The target is a bacterial DNA-binding transcriptional regulator of the MarR family.

Target sequence: MPTPPPARDPLTPVEERFMRSLTRLLAVLPRKLDADLVRSTGISATDYFVLVHVSEAPEQRMRMSDLAAGAAMSMSGISRVIDRLQKAGLVRRDRSPDDGRGWDAVLTDVGLQELREAWVVHLASARTHIFDHVGELDLDAVADMFQRMADS

Starting minibinder: SESPSARFVRSLARAYVRASPAVRRLIFLLFLLSPAHERRLRGDDGDEDVKAWRRAFRIMASQ

Predicted structure:
Amino acid sequence: MPTPPPARDPLTPVEERFMRSLTRLLAVLPRKLDADLVRSTGISATDYFVLVHVSEAPEQRMRMSDLAAGAAMSMSGISRVIDRLQKAGLVRRDRSPDDGRGWDAVLTDVGLQELREAWVVHLASARTHIFDHVGELDLDAVADMFQRMADS
Amino acid sequence: SESPSARFVRSLARAYVRASPAVRRLIFLLFLLSPAHERRLRGDDGDEDVKAWRRAFRIMASQ
């Protein structure tokens, strides 16, 4: 019968508070960033991710099947996103030049401008929710601590 | 030597490969903070930070 390892000290109240605070941050931060994108641009982080894929494709045009694969989404999921983006004027559907039955998503000029404006909003959101709160904290020391934890 | 911007996006792509789906969403949001993302939208294709951003994006998109 293997001997279990010896018990380690329980967390102290300060250590418990640290873990609760970290857990809360991880749970809420993505939602705060997404909410600011939606509020200021009208598109979600998922919509924004899809727009980034289209913008990176040659001629800012991407087959729907390739977009689904690249974004790791189902065809039905991509279709719903593209419907939403098309209604907002950010993309259009076009017949694929190589396949008479396929469709491409094509970034519009409005969609490109929206991507540019979204970056400004997103940076401001990160400042508001993260870096405005760090005060006098030594960010290099904190980064070193995180790195030691990750490398343990 | 690699610029801080290039190191930032490369490190995020490495983390993305190893991360769970929930954490990947956060990493992608942080990746889009890079000014290289904005500069590529303006057609700065020869910029070394843009090239690094594109390499990182391709890694993440292949997952």

Nothing here rests on a binding measurement: every structure and every outcome is a prediction.

Our first design makes the replacements R25K and R40H in the binder, and the predicted loss is large. R25, in helix 2, forms a salt bridge with target D34, whereas lysine rests against P30. R40, in helix 3, reaches target S55 and E56, whereas the shorter, mostly neutral histidine gives up the S55 hydrogen bond and the E56 salt bridge, hydrogen-bonding to E56 instead. We cannot divide the blame, and the starting sequence remains the working design, our reference for comparison.

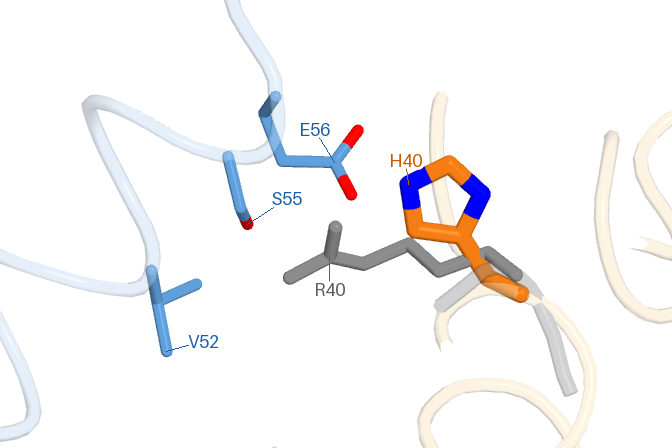
R40H beside target V52, S55 and E56, with the old side chain in gray, the new one in orange and target residues in blue. Here and below, any dashes link polar atoms that lie close in one sampled model; only those that persist from model to model count as bonds in the text.

Next we pair R40H with L41Q, and this scores far below the working design. Binder L41 normally nestles against target L112, L115 and R116, a greasy setting that probably suits glutamine poorly. The new complex cannot be placed reliably, so we have no contacts to inspect.

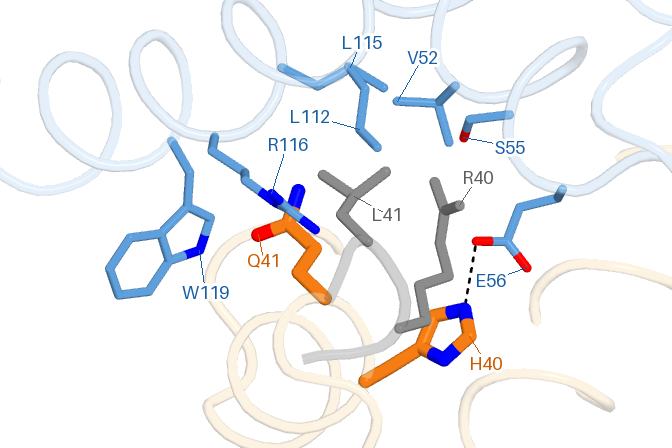
L41Q and R40H with target S55, E56, L112, L115 and R116.

F31L together with H37F is predicted to impair binding. Binder position 31 makes no lasting contact with either side chain. H37, in helix 3, lies against target W119 and hydrogen-bonds to Y48. Phenylalanine keeps W119 and adds V52, but has no polar atom to offer Y48, which may explain the loss.

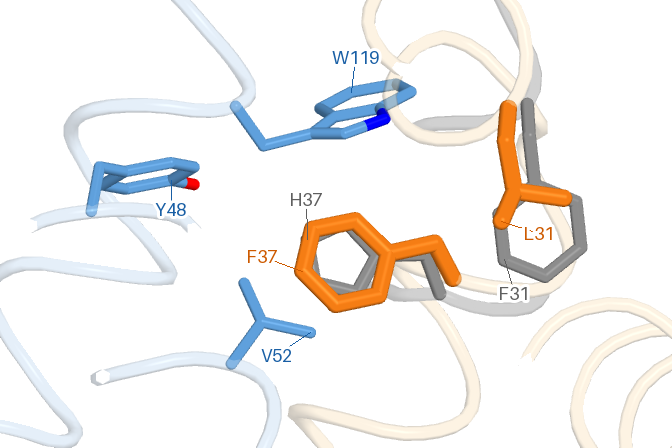
H37F and F31L with target Y48, V52 and W119.

With R25P alone, the predicted effect is positive. The salt bridge to target D34 disappears and proline finds no regular partner, while binder L29 now touches target A45. Perhaps the rigid proline helps seat helix 2. The salt bridge, at any rate, looks dispensable, and P25 enters the working design.

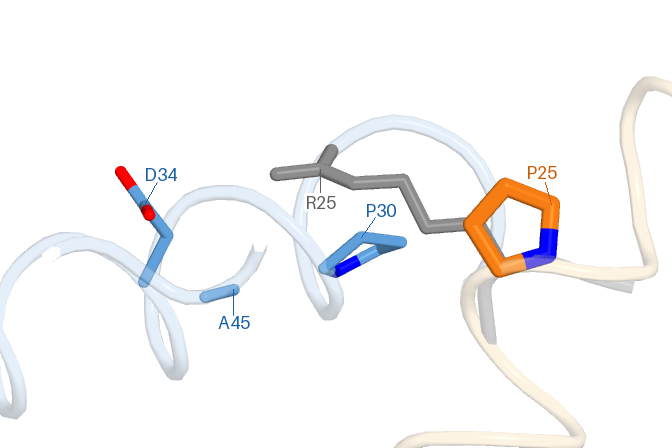
R25P near target P30, D34 and A45.

One turn along that helix, L29F brings a large predicted loss. Both side chains meet target L33, A45 and H122, and both residues make a backbone hydrogen bond to H122. The contacts offer no explanation, though a broad, stiff ring may fit this spot badly.

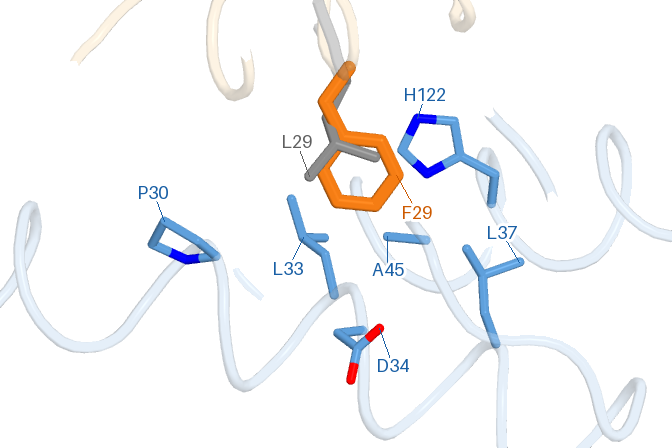
L29F among target L33, A45 and H122.

Combining L26Y with L29F also scores far below the working design. Tyrosine leans on target P30 as leucine does, and position 29 keeps its partners. Since L29F does so poorly by itself, all we learn about the tyrosine is that it provides no rescue.

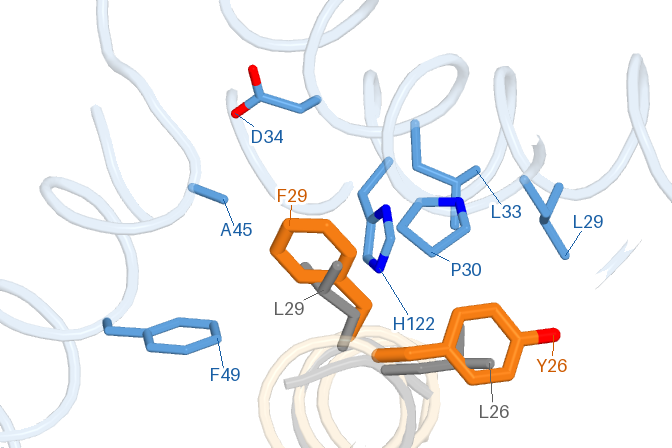
L29F and L26Y with target P30, L33, A45 and H122.

Now take L29M and F57Y, which give a predicted gain. Methionine retains the leucine's contacts and extends to target F49, plausibly because a slender, flexible chain can adapt to the space. Binder L32 also picks up F49. In helix 4, tyrosine stays against target H53 and E56, letting go of V52 but adding a hydrogen bond to H53. Either could contribute, and both join P25 in the working design.

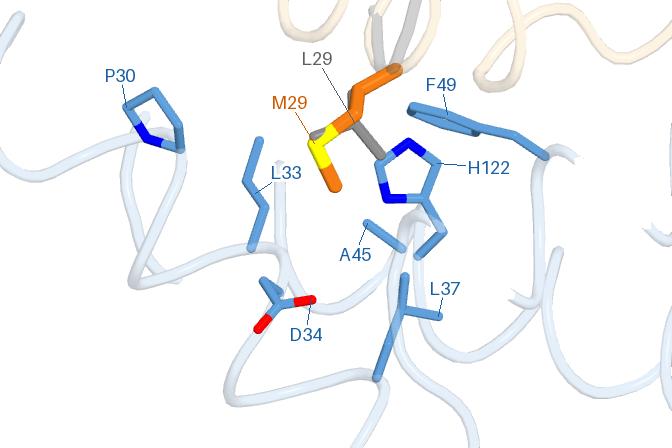
L29M among target L33, A45, F49 and H122.

For L32V with H37M, the predicted effect is strongly negative. Binder L32, in helix 2, spans target Y48, F49 and V52, and the shorter valine reaches only Y48 of these. Methionine at 37 stays against W119 but drops the hydrogen bond to Y48. Both lose something, so neither can be singled out.

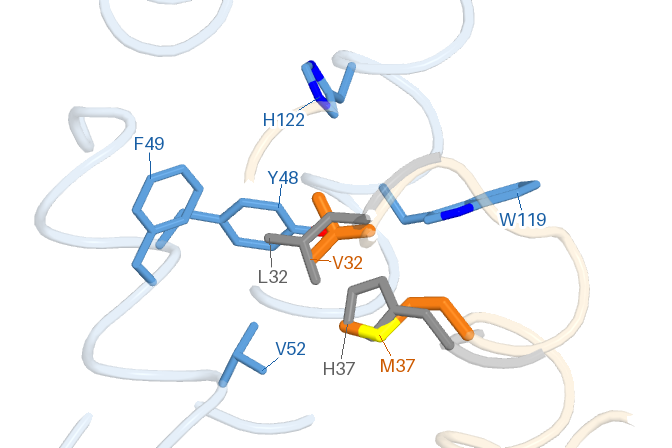
L32V and H37M with target Y48, F49, V52 and W119.

The design with E38D and L41M scores below the working design. In helix 3, aspartate touches target W119 just as glutamate does. Methionine preserves the leucine's contacts with target L112, L115 and R116, including the backbone hydrogen bond. The contacts leave this result unexplained.

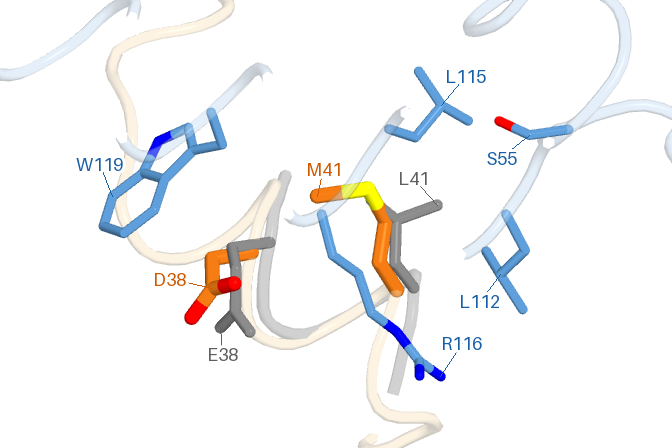
L41M and E38D with target L112, L115, R116 and W119.

P35Q and R40Q together are predicted to impair binding severely. Binder position 35 only grazes target W119, before and after. Glutamine at 40 hydrogen-bonds to target E56, but loses S55 and has no charge for a salt bridge. That is a plausible cause, although removing the proline could also disturb the start of helix 3.

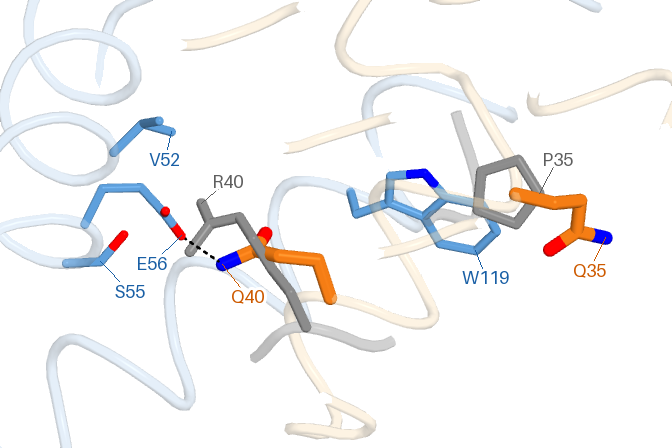
R40Q and P35Q with target S55, E56 and W119.

When we combine E38D with Y57F, predicted binding is essentially unchanged. Aspartate again touches target W119, and phenylalanine lies against H53 and E56 without the tyrosine's hydrogen bond. Unless the two effects cancel, both replacements are tolerated. That hints that L29M drove the earlier gain and that L41M caused the loss when paired with E38D. The working design keeps E38 and Y57.

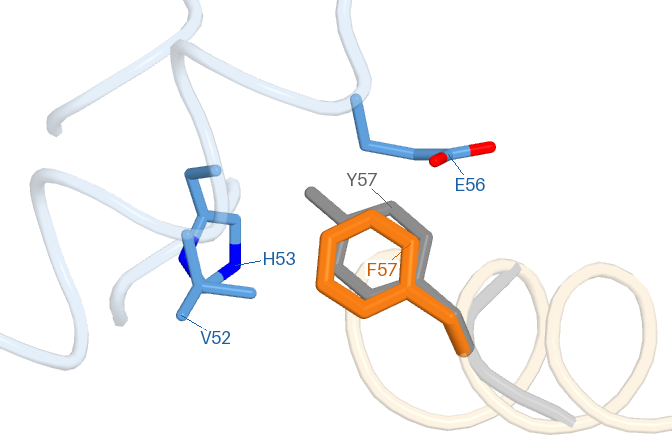
Y57F beside target V52, H53 and E56.

A large predicted loss follows from F28A and L32T in helix 2. Alanine still touches target F49, but has far less surface to offer than a ring. Threonine keeps target Y48 and trades F49 and V52 for A118 and H122, hydrogen-bonding to the latter. Binder M29 loses F49 as well. The new polar contact seemingly cannot make up for the thinner hydrophobic packing.

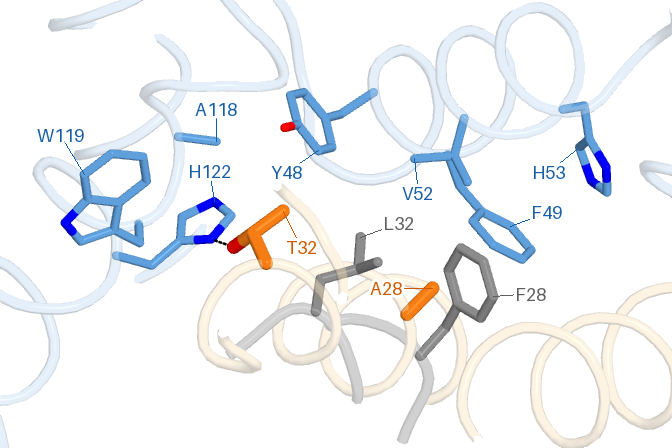
L32T and F28A with target Y48, F49, V52, A118 and H122.

In helix 4, W53N with A61S scores far below the working design. Binder W53 ordinarily lies against target E56, while A61 just brushes target H53 and G70. The new binding arrangement is too uncertain to read. Losing the big ring seems the likelier cause, but that replacement is not tested alone.

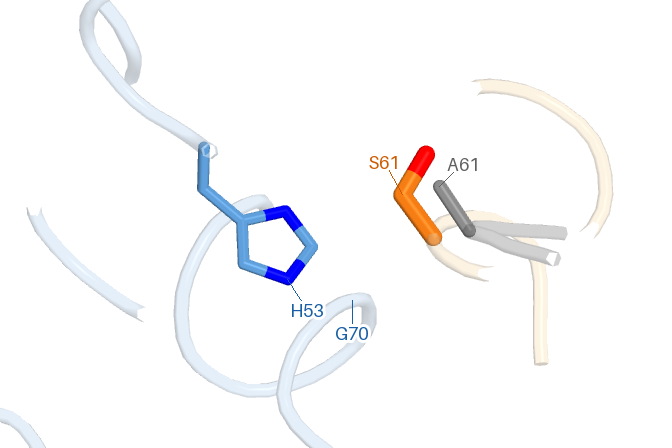
A61S near target H53 and G70.

L41D, by itself, has a strongly negative predicted effect. The leucine's fit against target L112, L115 and R116 gives way to a complex with no dependable placement. We might expect aspartate to pair with R116, but bringing a charge up against the target's leucines probably costs too much.

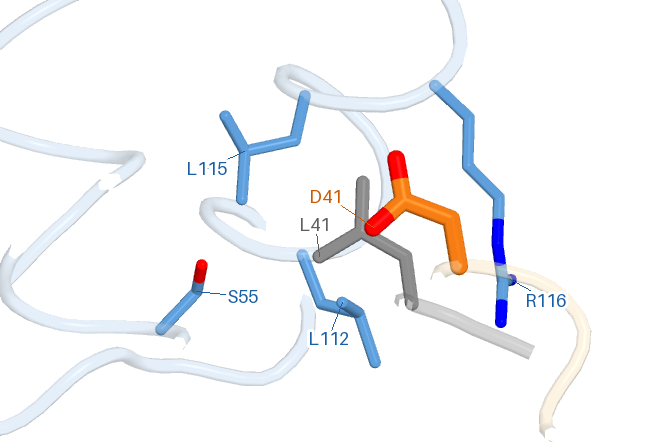
L41D with target L112, L115 and R116.

Making H37N and A61R yields a predicted loss. Asparagine stays beside target W119 but, although polar, misses the hydrogen bond to Y48. Arginine at 61 merely skims target M62 and G70, and a new salt bridge between binder R18 and target D151 does not save the design. Phenylalanine, methionine and asparagine at 37 all forfeit the Y48 bond, which argues for histidine, though each comes with a second replacement.

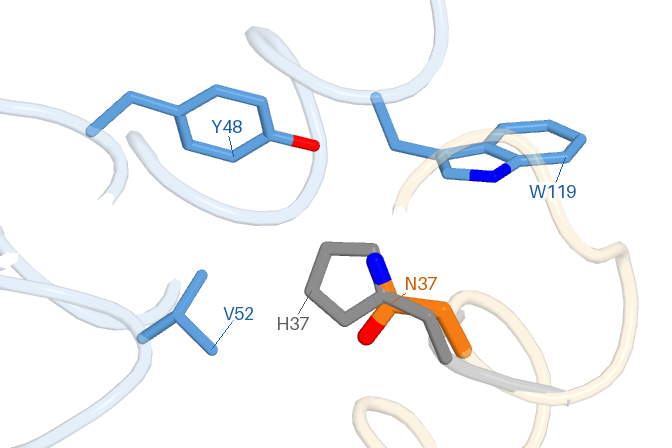
H37N beside target Y48, V52 and W119.

L33Q plus E38F is predicted to impair binding greatly. Binder L33, at the end of helix 2, lies against target H122 and A126, with its backbone hydrogen-bonded to W119. Glutamine gives these up and simply rests on W119, while phenylalanine at 38 moves from W119 to R116. The whole binder shifts, and its M29 loses target L33, F49 and the H122 hydrogen bond. The original pair may help hold the binder in register.

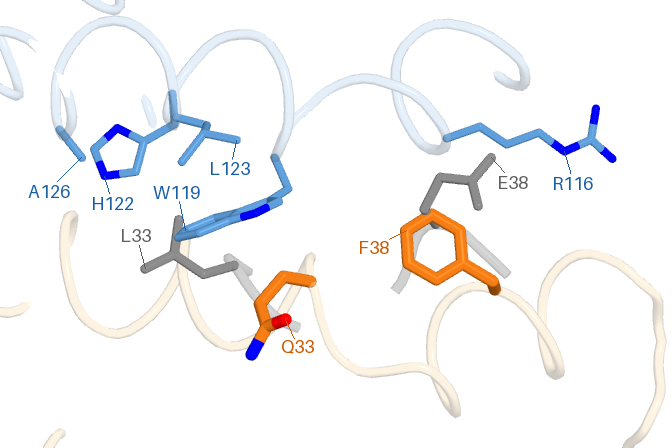
L33Q and E38F with target R116, W119, H122 and A126.

With W53Y, the predicted effect is about neutral. Tryptophan presses on target E56, whereas tyrosine only grazes V52 and E56, and binder R40 and R54 now hydrogen-bond to the target's backbone at S55 and E56, respectively. A smaller aromatic ring appears to be enough here. The working design retains W53.

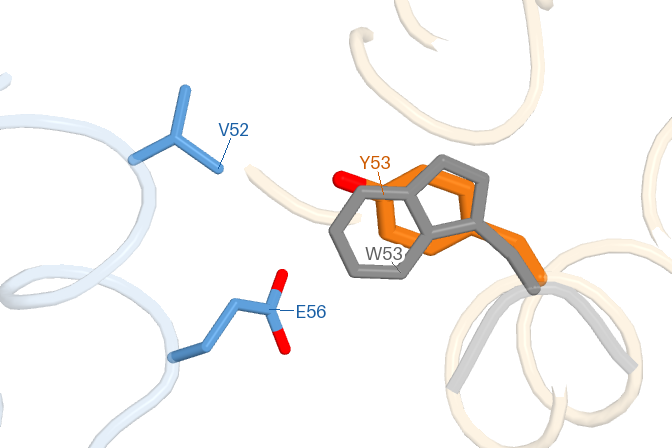
W53Y beside target V52 and E56.

The combination of E38K and R40L produces a large predicted loss. Lysine still touches target W119 despite the reversed charge. Leucine rests against target E56 but can form neither the salt bridge nor the S55 hydrogen bond, and binder H37 loses its bond to Y48. Every design lacking R40 fares badly, which suggests that its reach and charge matter, though it is never replaced alone.

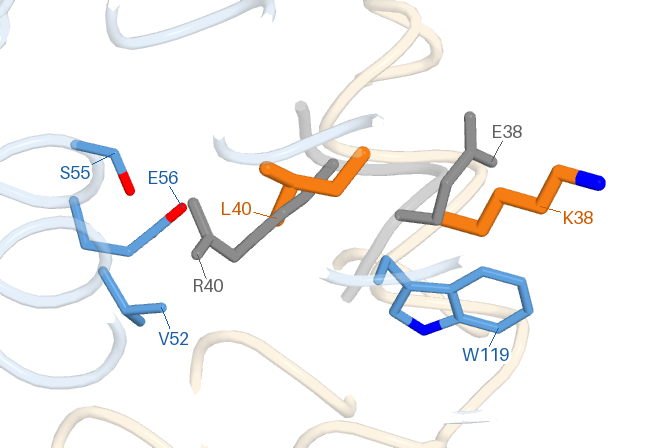
R40L and E38K with target S55, E56 and W119.

S34G with L41E scores far below the working design. Binder S34, in the loop between helices 2 and 3, normally makes a backbone hydrogen bond to target W119, and L41 sits against L112, L115 and R116. No trustworthy arrangement emerges for the new complex. Glycine may loosen the loop, and glutamate probably suits the leucine's site as poorly as aspartate does.

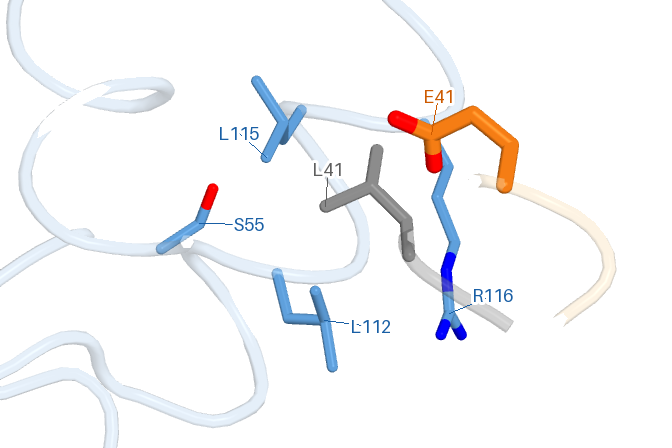
L41E with target L112, L115 and R116.

The best design overall therefore carries R25P, L29M and F57Y. It scores above the starting binder, and its interface is predicted with confidence.

Final sequence: SESPSARFVRSLARAYVRASPAVRPLIFMLFLLSPAHERRLRGDDGDEDVKAWRRAYRIMASQ

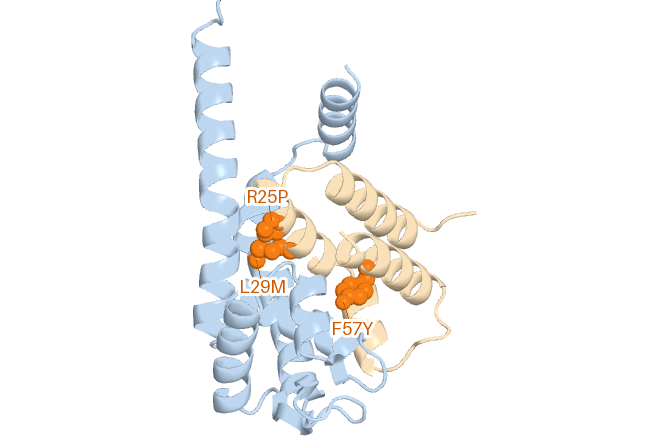
The whole final complex, with the target in pale blue, the binder in pale orange and the side chains that differ from the start as orange spheres.

So what does this target want? From binder helix 2, the predictions favor a hydrophobic face: F28, M29 and L32 gathered around target F49, with L32 also reaching Y48 and V52, and L33 against H122 and A126. Position 29 suits a flexible chain and takes phenylalanine badly, while designs with smaller or polar residues at 28, 32 or 33 score poorly. Backbone hydrogen bonds to target W119 and H122 accompany this packing. At 25, proline is preferred to the arginine and its salt bridge.

From helix 3, they favor histidine at 37 to bond with target Y48, arginine at 40 to engage S55 and E56, and leucine at 41 against L112, L115 and R116. Every design with a polar or acidic residue at 41 loses its reliable placement, and even methionine looks inferior. Position 38 appears to accept either acidic side chain.

Helix 4 seems more forgiving, with tryptophan or tyrosine at 53 and tyrosine or phenylalanine at 57, alongside the salt bridge from binder R54 to target E56. Overall, the predictions favor preserving the hydrophobic fit and the polar contacts of H37 and R40, and they warn against trading that fit for a new hydrogen bond or charge.